# Editing a helical minibinder against a YbaB/EbfC family protein

The starting design is an 81-residue minibinder, two helices joined by a short loop, that lies along the helices of its target, a YbaB/EbfC DNA-binding family protein from Mycobacteriaceae. All structures and binding changes here are computed predictions, not laboratory measurements.

Target: MTGLADRVVARIARQRDLLHSLNEHCDAIRVRATTRNRAVSVEVDAMGGLTDLTLGSAATQLSPNDLSELIVNIGQTAAKAALSRRDQLVAQFRAEFDQLRADPSDEPHGNPT

Starting design: EEEEEEEEEKKKKKRKKIIKKLQRSLDKILKILVSPFLKIEDDKGGGSAFEEALKILIKIVEDLLDVLKEAIEELEEEEEE

Modelled complex:
Amino acid sequence: MTGLADRVVARIARQRDLLHSLNEHCDAIRVRATTRNRAVSVEVDAMGGLTDLTLGSAATQLSPNDLSELIVNIGQTAAKAALSRRDQLVAQFRAEFDQLRADPSDEPHGNPT
Amino acid sequence: EEEEEEEEEKKKKKRKKIIKKLQRSLDKILKILVSPFLKIEDDKGGGSAFEEALKILIKIVEDLLDVLKEAIEELEEEEEE
Repeated sequence: MTGLADRVVARIARQRDLLHSLNEHCDAIRVRATTRNRAVSVEVDAMGGLTDLTLGSAATQLSPNDLSELIVNIGQTAAKAALSRRDQLVAQFRAEFDQLRADPSDEPHGNPT
Repeated sequence: EEEEEEEEEKKKKKRKKIIKKLQRSLDKILKILVSPFLKIEDDKGGGSAFEEALKILIKIVEDLLDVLKEAIEELEEEEEE
């Protein structure tokens, strides 16, 4: 392989590696949200799927309706935070991916004017 | 003999041009492939559609890298002939 060919392959391989890294980091997202009195604690993944639910002793003081509303509200809070984390990872990926594609370090602009 | 060296230089220059053109074409293809994935993320916020699209994109990029390597090998084989 020539030096140019090696550099082209390496650049595309780095772009592939960024996609793998994004997938791994997104797949690892776990967000836990807990109510102030610790009656309810939930954990969600990147898809907003519930991966854990814990009820504290304060939960026994709530009516079934109040407990249900609290679980839904804290679950939505956790899901929103998980989505925000994913958005941060995608923004980091977008910046790095675009830099690899558009990096002009190979050829500085030779615009005479 | 001098003519032989000149032809080897011409072949090197031609190969370098082809590789740069492939690089530019692949950059455009990658931009086209990545843009819809990023738009899915912007519009909906996610779920399984995002994960599924990301895995498909990874597979496509791996296949493009393999095609690039094969194309470079073919260019090198032509030179050695």

The binder's first helix runs from target L4 and V8 to target F97, F93 and V90, forming salt bridges with target R11 and R94. Its second helix returns along the target's first, from C26 past L19 and I12 to A5.

A script chooses the edits and applies them to the best design so far, the incumbent. Residues belong to the binder unless marked as the target's.

## Design 1: L38H + E41D + L54R + L68A

L38 packs on target F93 and R94, E41 on target D87 and V90, L54 on target L22 and N23, and L68 on target V8 and V9. Predicted binding is worse than that of the starting design, which remains the incumbent. No reliable pose emerges. Losing three interface leucines probably costs hydrophobic packing, though no single edit can be blamed.

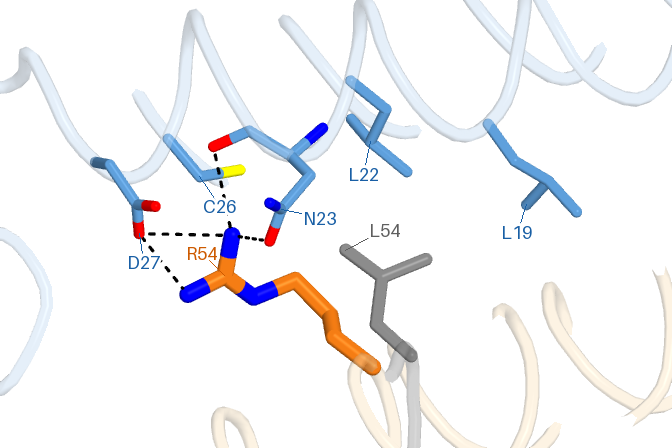
L54R beside target L22 and N23, with the old side chain gray, the new one orange and target residues blue. These views use one predicted model apiece and draw its polar contacts as dashes; only those that persist from model to model count as bonds in the text.

## Design 2: E62L

E62 lies against target R16 and hydrogen-bonds to target H20. The predicted verdict is unfavorable, and the edit is dropped. The variant cannot be placed with confidence, but leucine offers neither charge nor hydrogen bonds, so it plausibly suits this polar patch poorly.

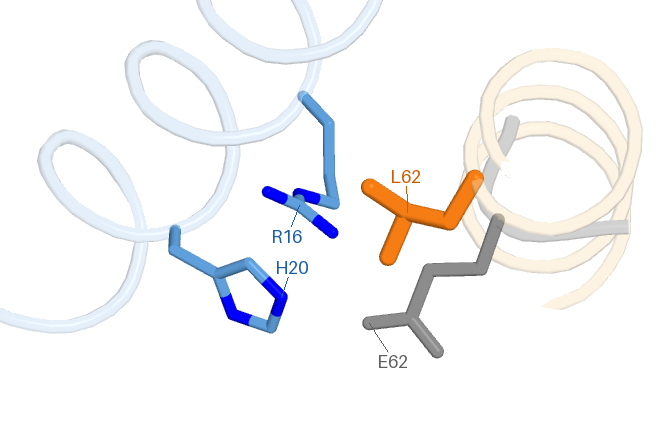
E62L, superposed on the earlier pose, with target R16 and H20.

## Design 3: K16N + L26I

K16 rests on target L4, while L26 only grazes target I12. Grafting in this pair improves the modelled grip, making it the new incumbent. N16 keeps the contact with target L4, and I26 now packs on target I12. The branched isoleucine may fit that hydrophobic surface better, although neither edit is tested alone.

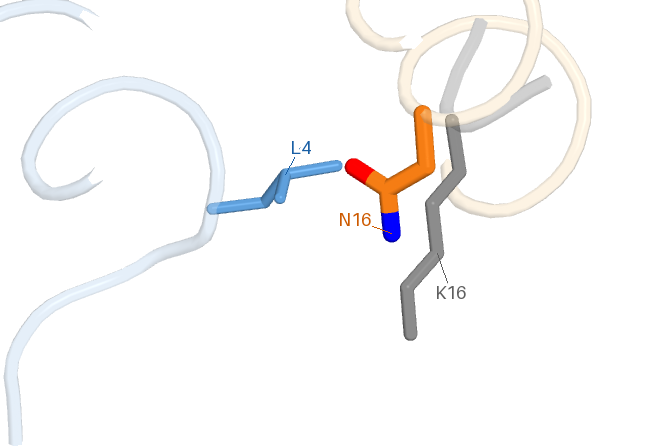
K16N next to target L4.

## Design 4: L30I + L54F + I58Y + I72E

L30 brushes target I12 and Q15, L54 covers target L22 and N23, I58 meets target L19, H20 and N23, and I72 sits on target A5. Binding is expected to be far worse than the incumbent's, and the set is discarded. There is no dependable pose to inspect. Two aromatic rings may crowd the middle of the interface, and glutamate brings charge to a nonpolar contact.

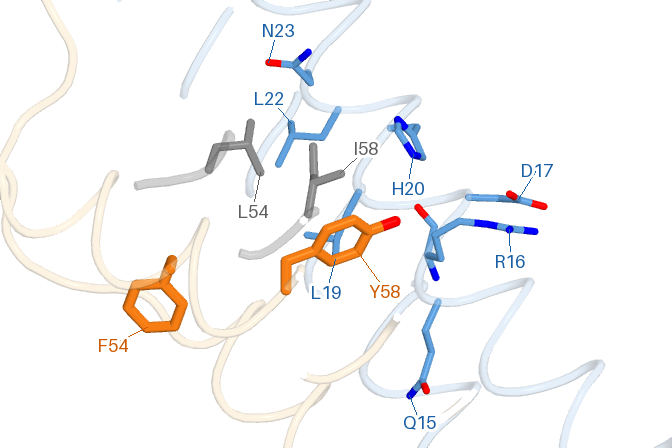
I58Y + L54F, superposed on the earlier pose, near target L19, H20, L22 and N23.

## Design 5: D27L + F50Q + K69R + E76I

D27 forms a salt bridge with target R11, F50 packs on target R86 and V90, K69 touches target V9, and E76 has no stable partner. The computed verdict is strongly unfavorable, so the incumbent stands. The pose is again uncertain. Removing both a charge pair and an aromatic contact is a plausible cause.

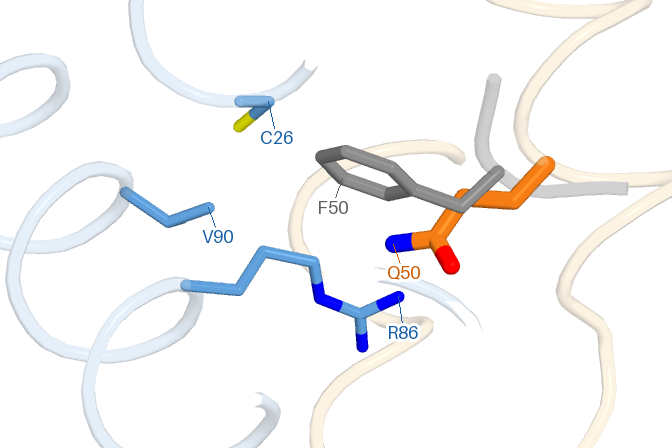
F50Q, superposed on the earlier pose, with target C26, R86 and V90.

## Design 6: E51Y

E51 touches target M47 but lies near the like-charged target D27. Tyrosine here tightens the predicted grip and joins the incumbent. Y51 packs on target C26 as well as M47, and the binder's own D27 gains a backbone hydrogen bond with target R101. The edit probably both relieves repulsion and covers two sulfur-containing side chains with a ring.

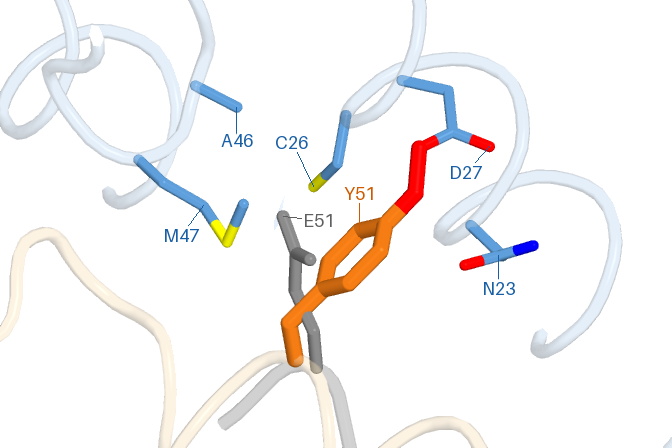
E51Y among target C26, D27, A46 and M47.

## Design 7: F50W + L57Y

F50 lies on target R86 and V90, and L57 on target L19. Predicted binding falls far below the incumbent's, and neither edit is kept. W50 adds target C26 to its contacts and E76 reaches target M1, but Y57 hardly meets target L19, and the backbone bond to target R101 disappears. The larger rings may keep the helix from seating well.

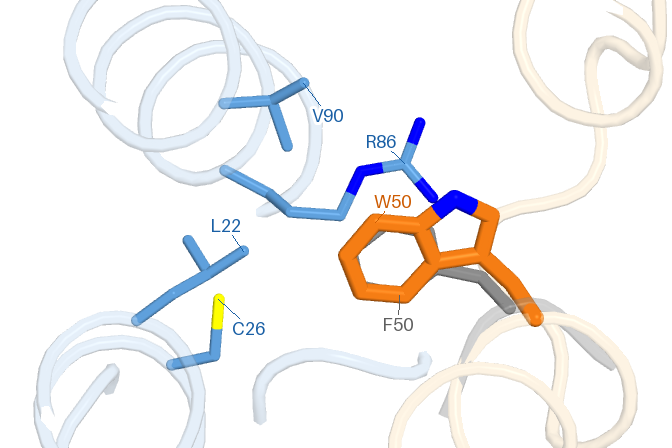
F50W with target L22, C26, R86 and V90.

## Design 8: K20R + G46K + I60V + E62D

K20 packs on target L4, loop residue G46 skims target A46 and M47, and I60 makes no lasting contact. E62 bridges to target R16 and hydrogen-bonds to target H20. The predicted verdict is neutral, leaving the incumbent in place. R20, K46 and V60 change little, while D62 still touches target R16 but loses both polar bonds. Given E62L, an acidic or polar character here may matter more than those exact bonds, unless the other edits mask a cost.

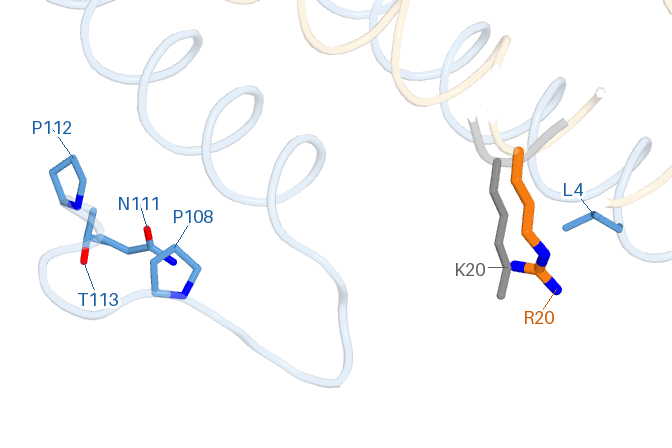
K20R near target L4 and P112.

## Design 9: K13Y

K13 has no consistent contact with the target. Substituting tyrosine leaves the modelled grip about the same, and the edit is not adopted. Y13 finds no partner either. The backbone bond to target R101 lapses without evident cost, which suggests it contributes little.

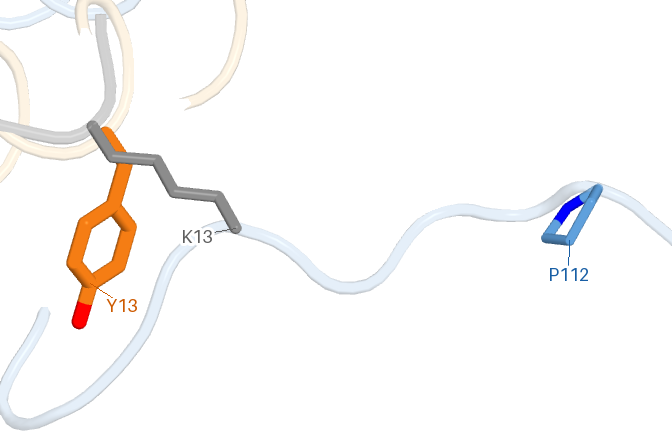
K13Y, shown with target P112.

## Design 10: R15K + K17L + I19H + Q23M

R15 grazes target T2, K17 has no regular partner, I19 covers target L4, A5 and V8, and Q23 rests on target V8. Binding is predicted to be much worse than the incumbent's, so all four edits are dropped. M23 still meets target V8 and L30 now packs on target I12, but K15 and L17 have no steady contact, and H19 only brushes target M1. N16 leaves target L4, and the backbone bond to target R101 goes. Losing isoleucine from a hydrophobic patch is the likeliest cause, though it is not isolated.

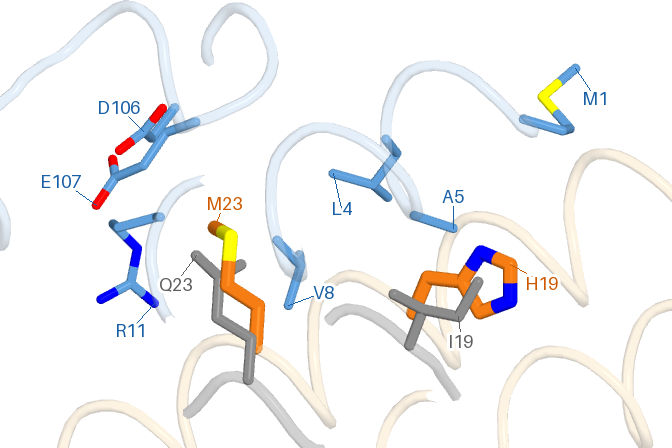
Q23M + I19H near target M1, L4, A5 and V8.

## Design 11: I72V

I72 sits on target A5. The computed verdict is neutral, and isoleucine stays. V72 keeps that contact, although the backbone bond to target R101 is absent. A slightly smaller branched side chain appears sufficient at this edge.

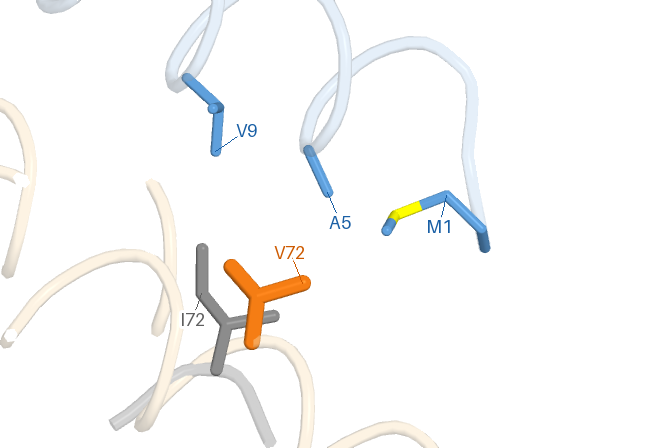
I72V with target M1, A5 and V9.

## Design 12: I58K

I58 packs on target L19, H20 and N23. Lysine here greatly loosens the predicted grip and is rejected. K58 touches the same three residues, and the lost backbone bond to target R101 was also missing in neutral designs. The contacts therefore explain little; the likely cost is placing a flexible, charged side chain where a compact hydrophobic one fits.

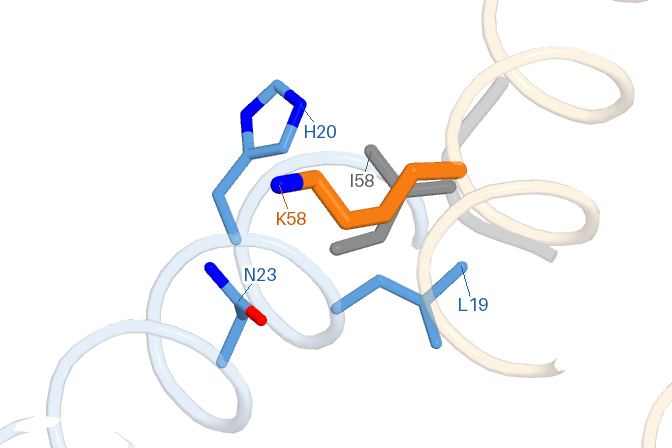
I58K against target L19, H20 and N23.

## Design 13: R15Y + K20R + K31D + L57A

R15 lightly touches target T2, K20 packs on target L4, K31 lies against the like-charged target R101, and L57 meets target L19. Predicted binding is better than the incumbent's, and all four edits carry forward. Y15 packs on target T2 and A5, R20 stays on target L4, and A57 largely withdraws from target L19. D31 forms a salt bridge with target R101, while the backbone bond to that residue is lost. Turning repulsion into attraction is an appealing explanation, but the credit belongs to the group.

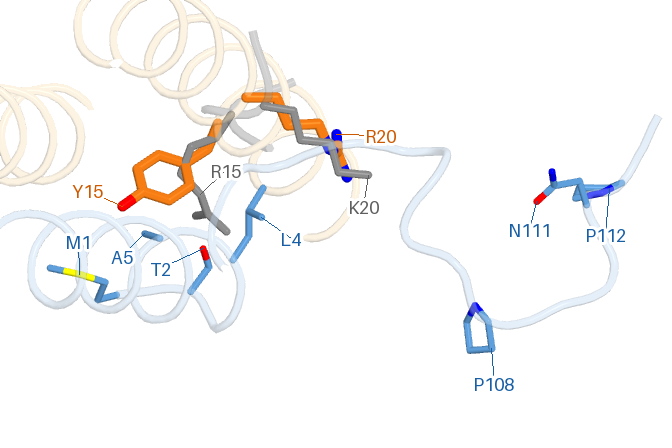
K20R + R15Y near target M1, T2, L4 and A5.

## Design 14: D42E + L54M

D42 has no steady partner in the incumbent, and L54 packs on target L22 and N23. The predicted verdict is unfavorable, and the pair is set aside. E42 remains unengaged and M54 keeps leucine's neighbors, so the contacts do not explain the loss. Flexible methionine may fill the site less well.

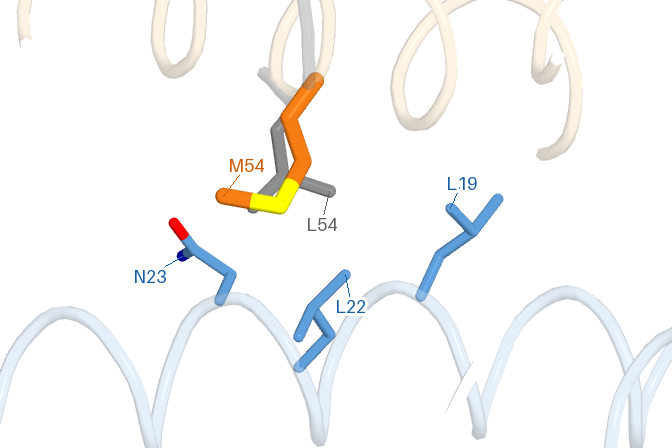
L54M beside target L19, L22 and N23.

## Design 15: V61A

V61 contacts target R16 and L19. Trimming it leaves the modelled grip essentially unchanged, so the incumbent keeps valine. A61 retains only target R16, while L30 now packs on target Q15. Surrounding side chains may compensate for the smaller residue.

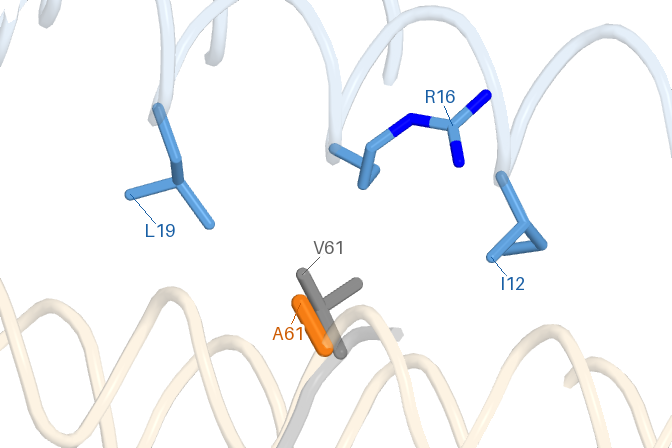
V61A with target I12, R16 and L19.

## Design 16: Y15D

Y15 packs on target T2 and A5. Predicted binding roughly equals that of the incumbent, which is retained. D15 makes no stable contact, so the tyrosine's packing seems dispensable. The gain in design 13 probably arose from its other edits, or from removing arginine here.

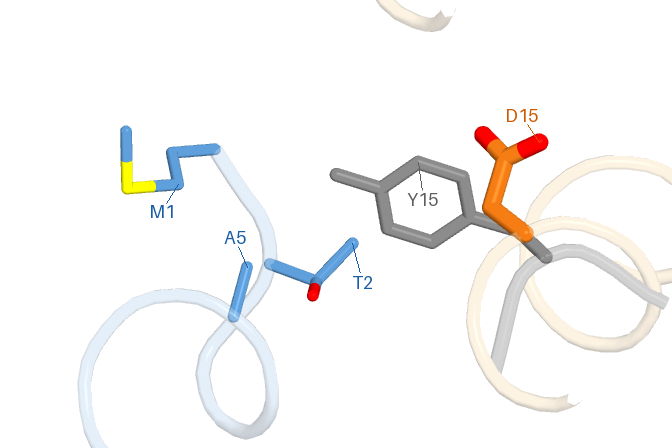
Y15D near target M1, T2 and A5.

## Design 17: E41A

E41, which began close to the like-charged target D87, has no steady contact in the incumbent. The predicted verdict is favorable, and the edit is kept. A41 packs on target V90, D42 regains its salt bridge with target R94, and G45 makes a backbone hydrogen bond with target R86, although Y51 loses contact with that arginine. A small, neutral side chain probably lets this end of the helix settle against the target.

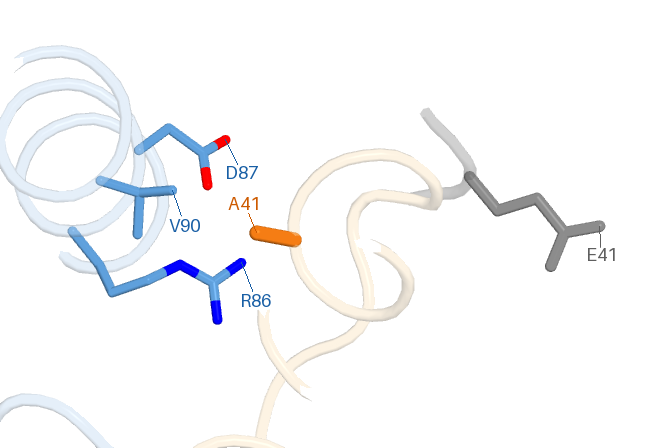
E41A with target R86, D87 and V90, the old binder superposed on the new pose.

## The resulting design

Design 17 is the best overall, carrying R15Y + K16N + K20R + L26I + K31D + E41A + E51Y + L57A. Its interface is modelled with confidence, and its predicted binding is far better than the starting design's.

Final sequence: EEEEEEEEEKKKKKYNKIIRKLQRSIDKILDILVSPFLKIADDKGGGSAFYEALKIAIKIVEDLLDVLKEAIEELEEEEEE

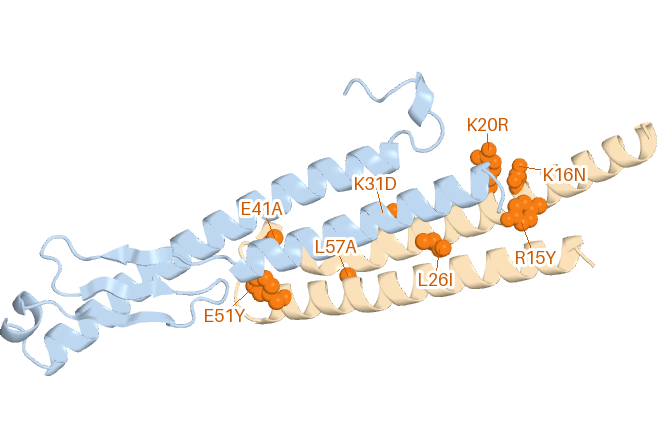
The final complex, with the target pale blue, the binder pale orange and side chains that differ from the start as orange spheres.

## What this target wants

The predictions favor aliphatic side chains along the target's first helix: I19 on target L4 and A5, I26 and L65 on target I12, and L54 and I58 across target L19 to N23. V34, F37, L38 and F50 cover the stretch from target R86 to F97. Single edits give the clearest support for isoleucine at 58, tyrosine at 51 against target C26 and M47, and alanine at 41 against target V90.

Around this packing, the preferred design pairs acids with arginines: D27, D31, D42 and E62 meet target R11, R101, R94 and R16, respectively. Positions 13 and 15 appear tolerant, and 61 and 72 accept smaller side chains.

The predictions argue against lysine at 58, leucine at 62, and glutamates at 41 and 51, near the target's own acids. With less certainty, because these edits come in groups, they also disfavor replacing I19, F50 or L54, or putting bulky rings at 57 and 58.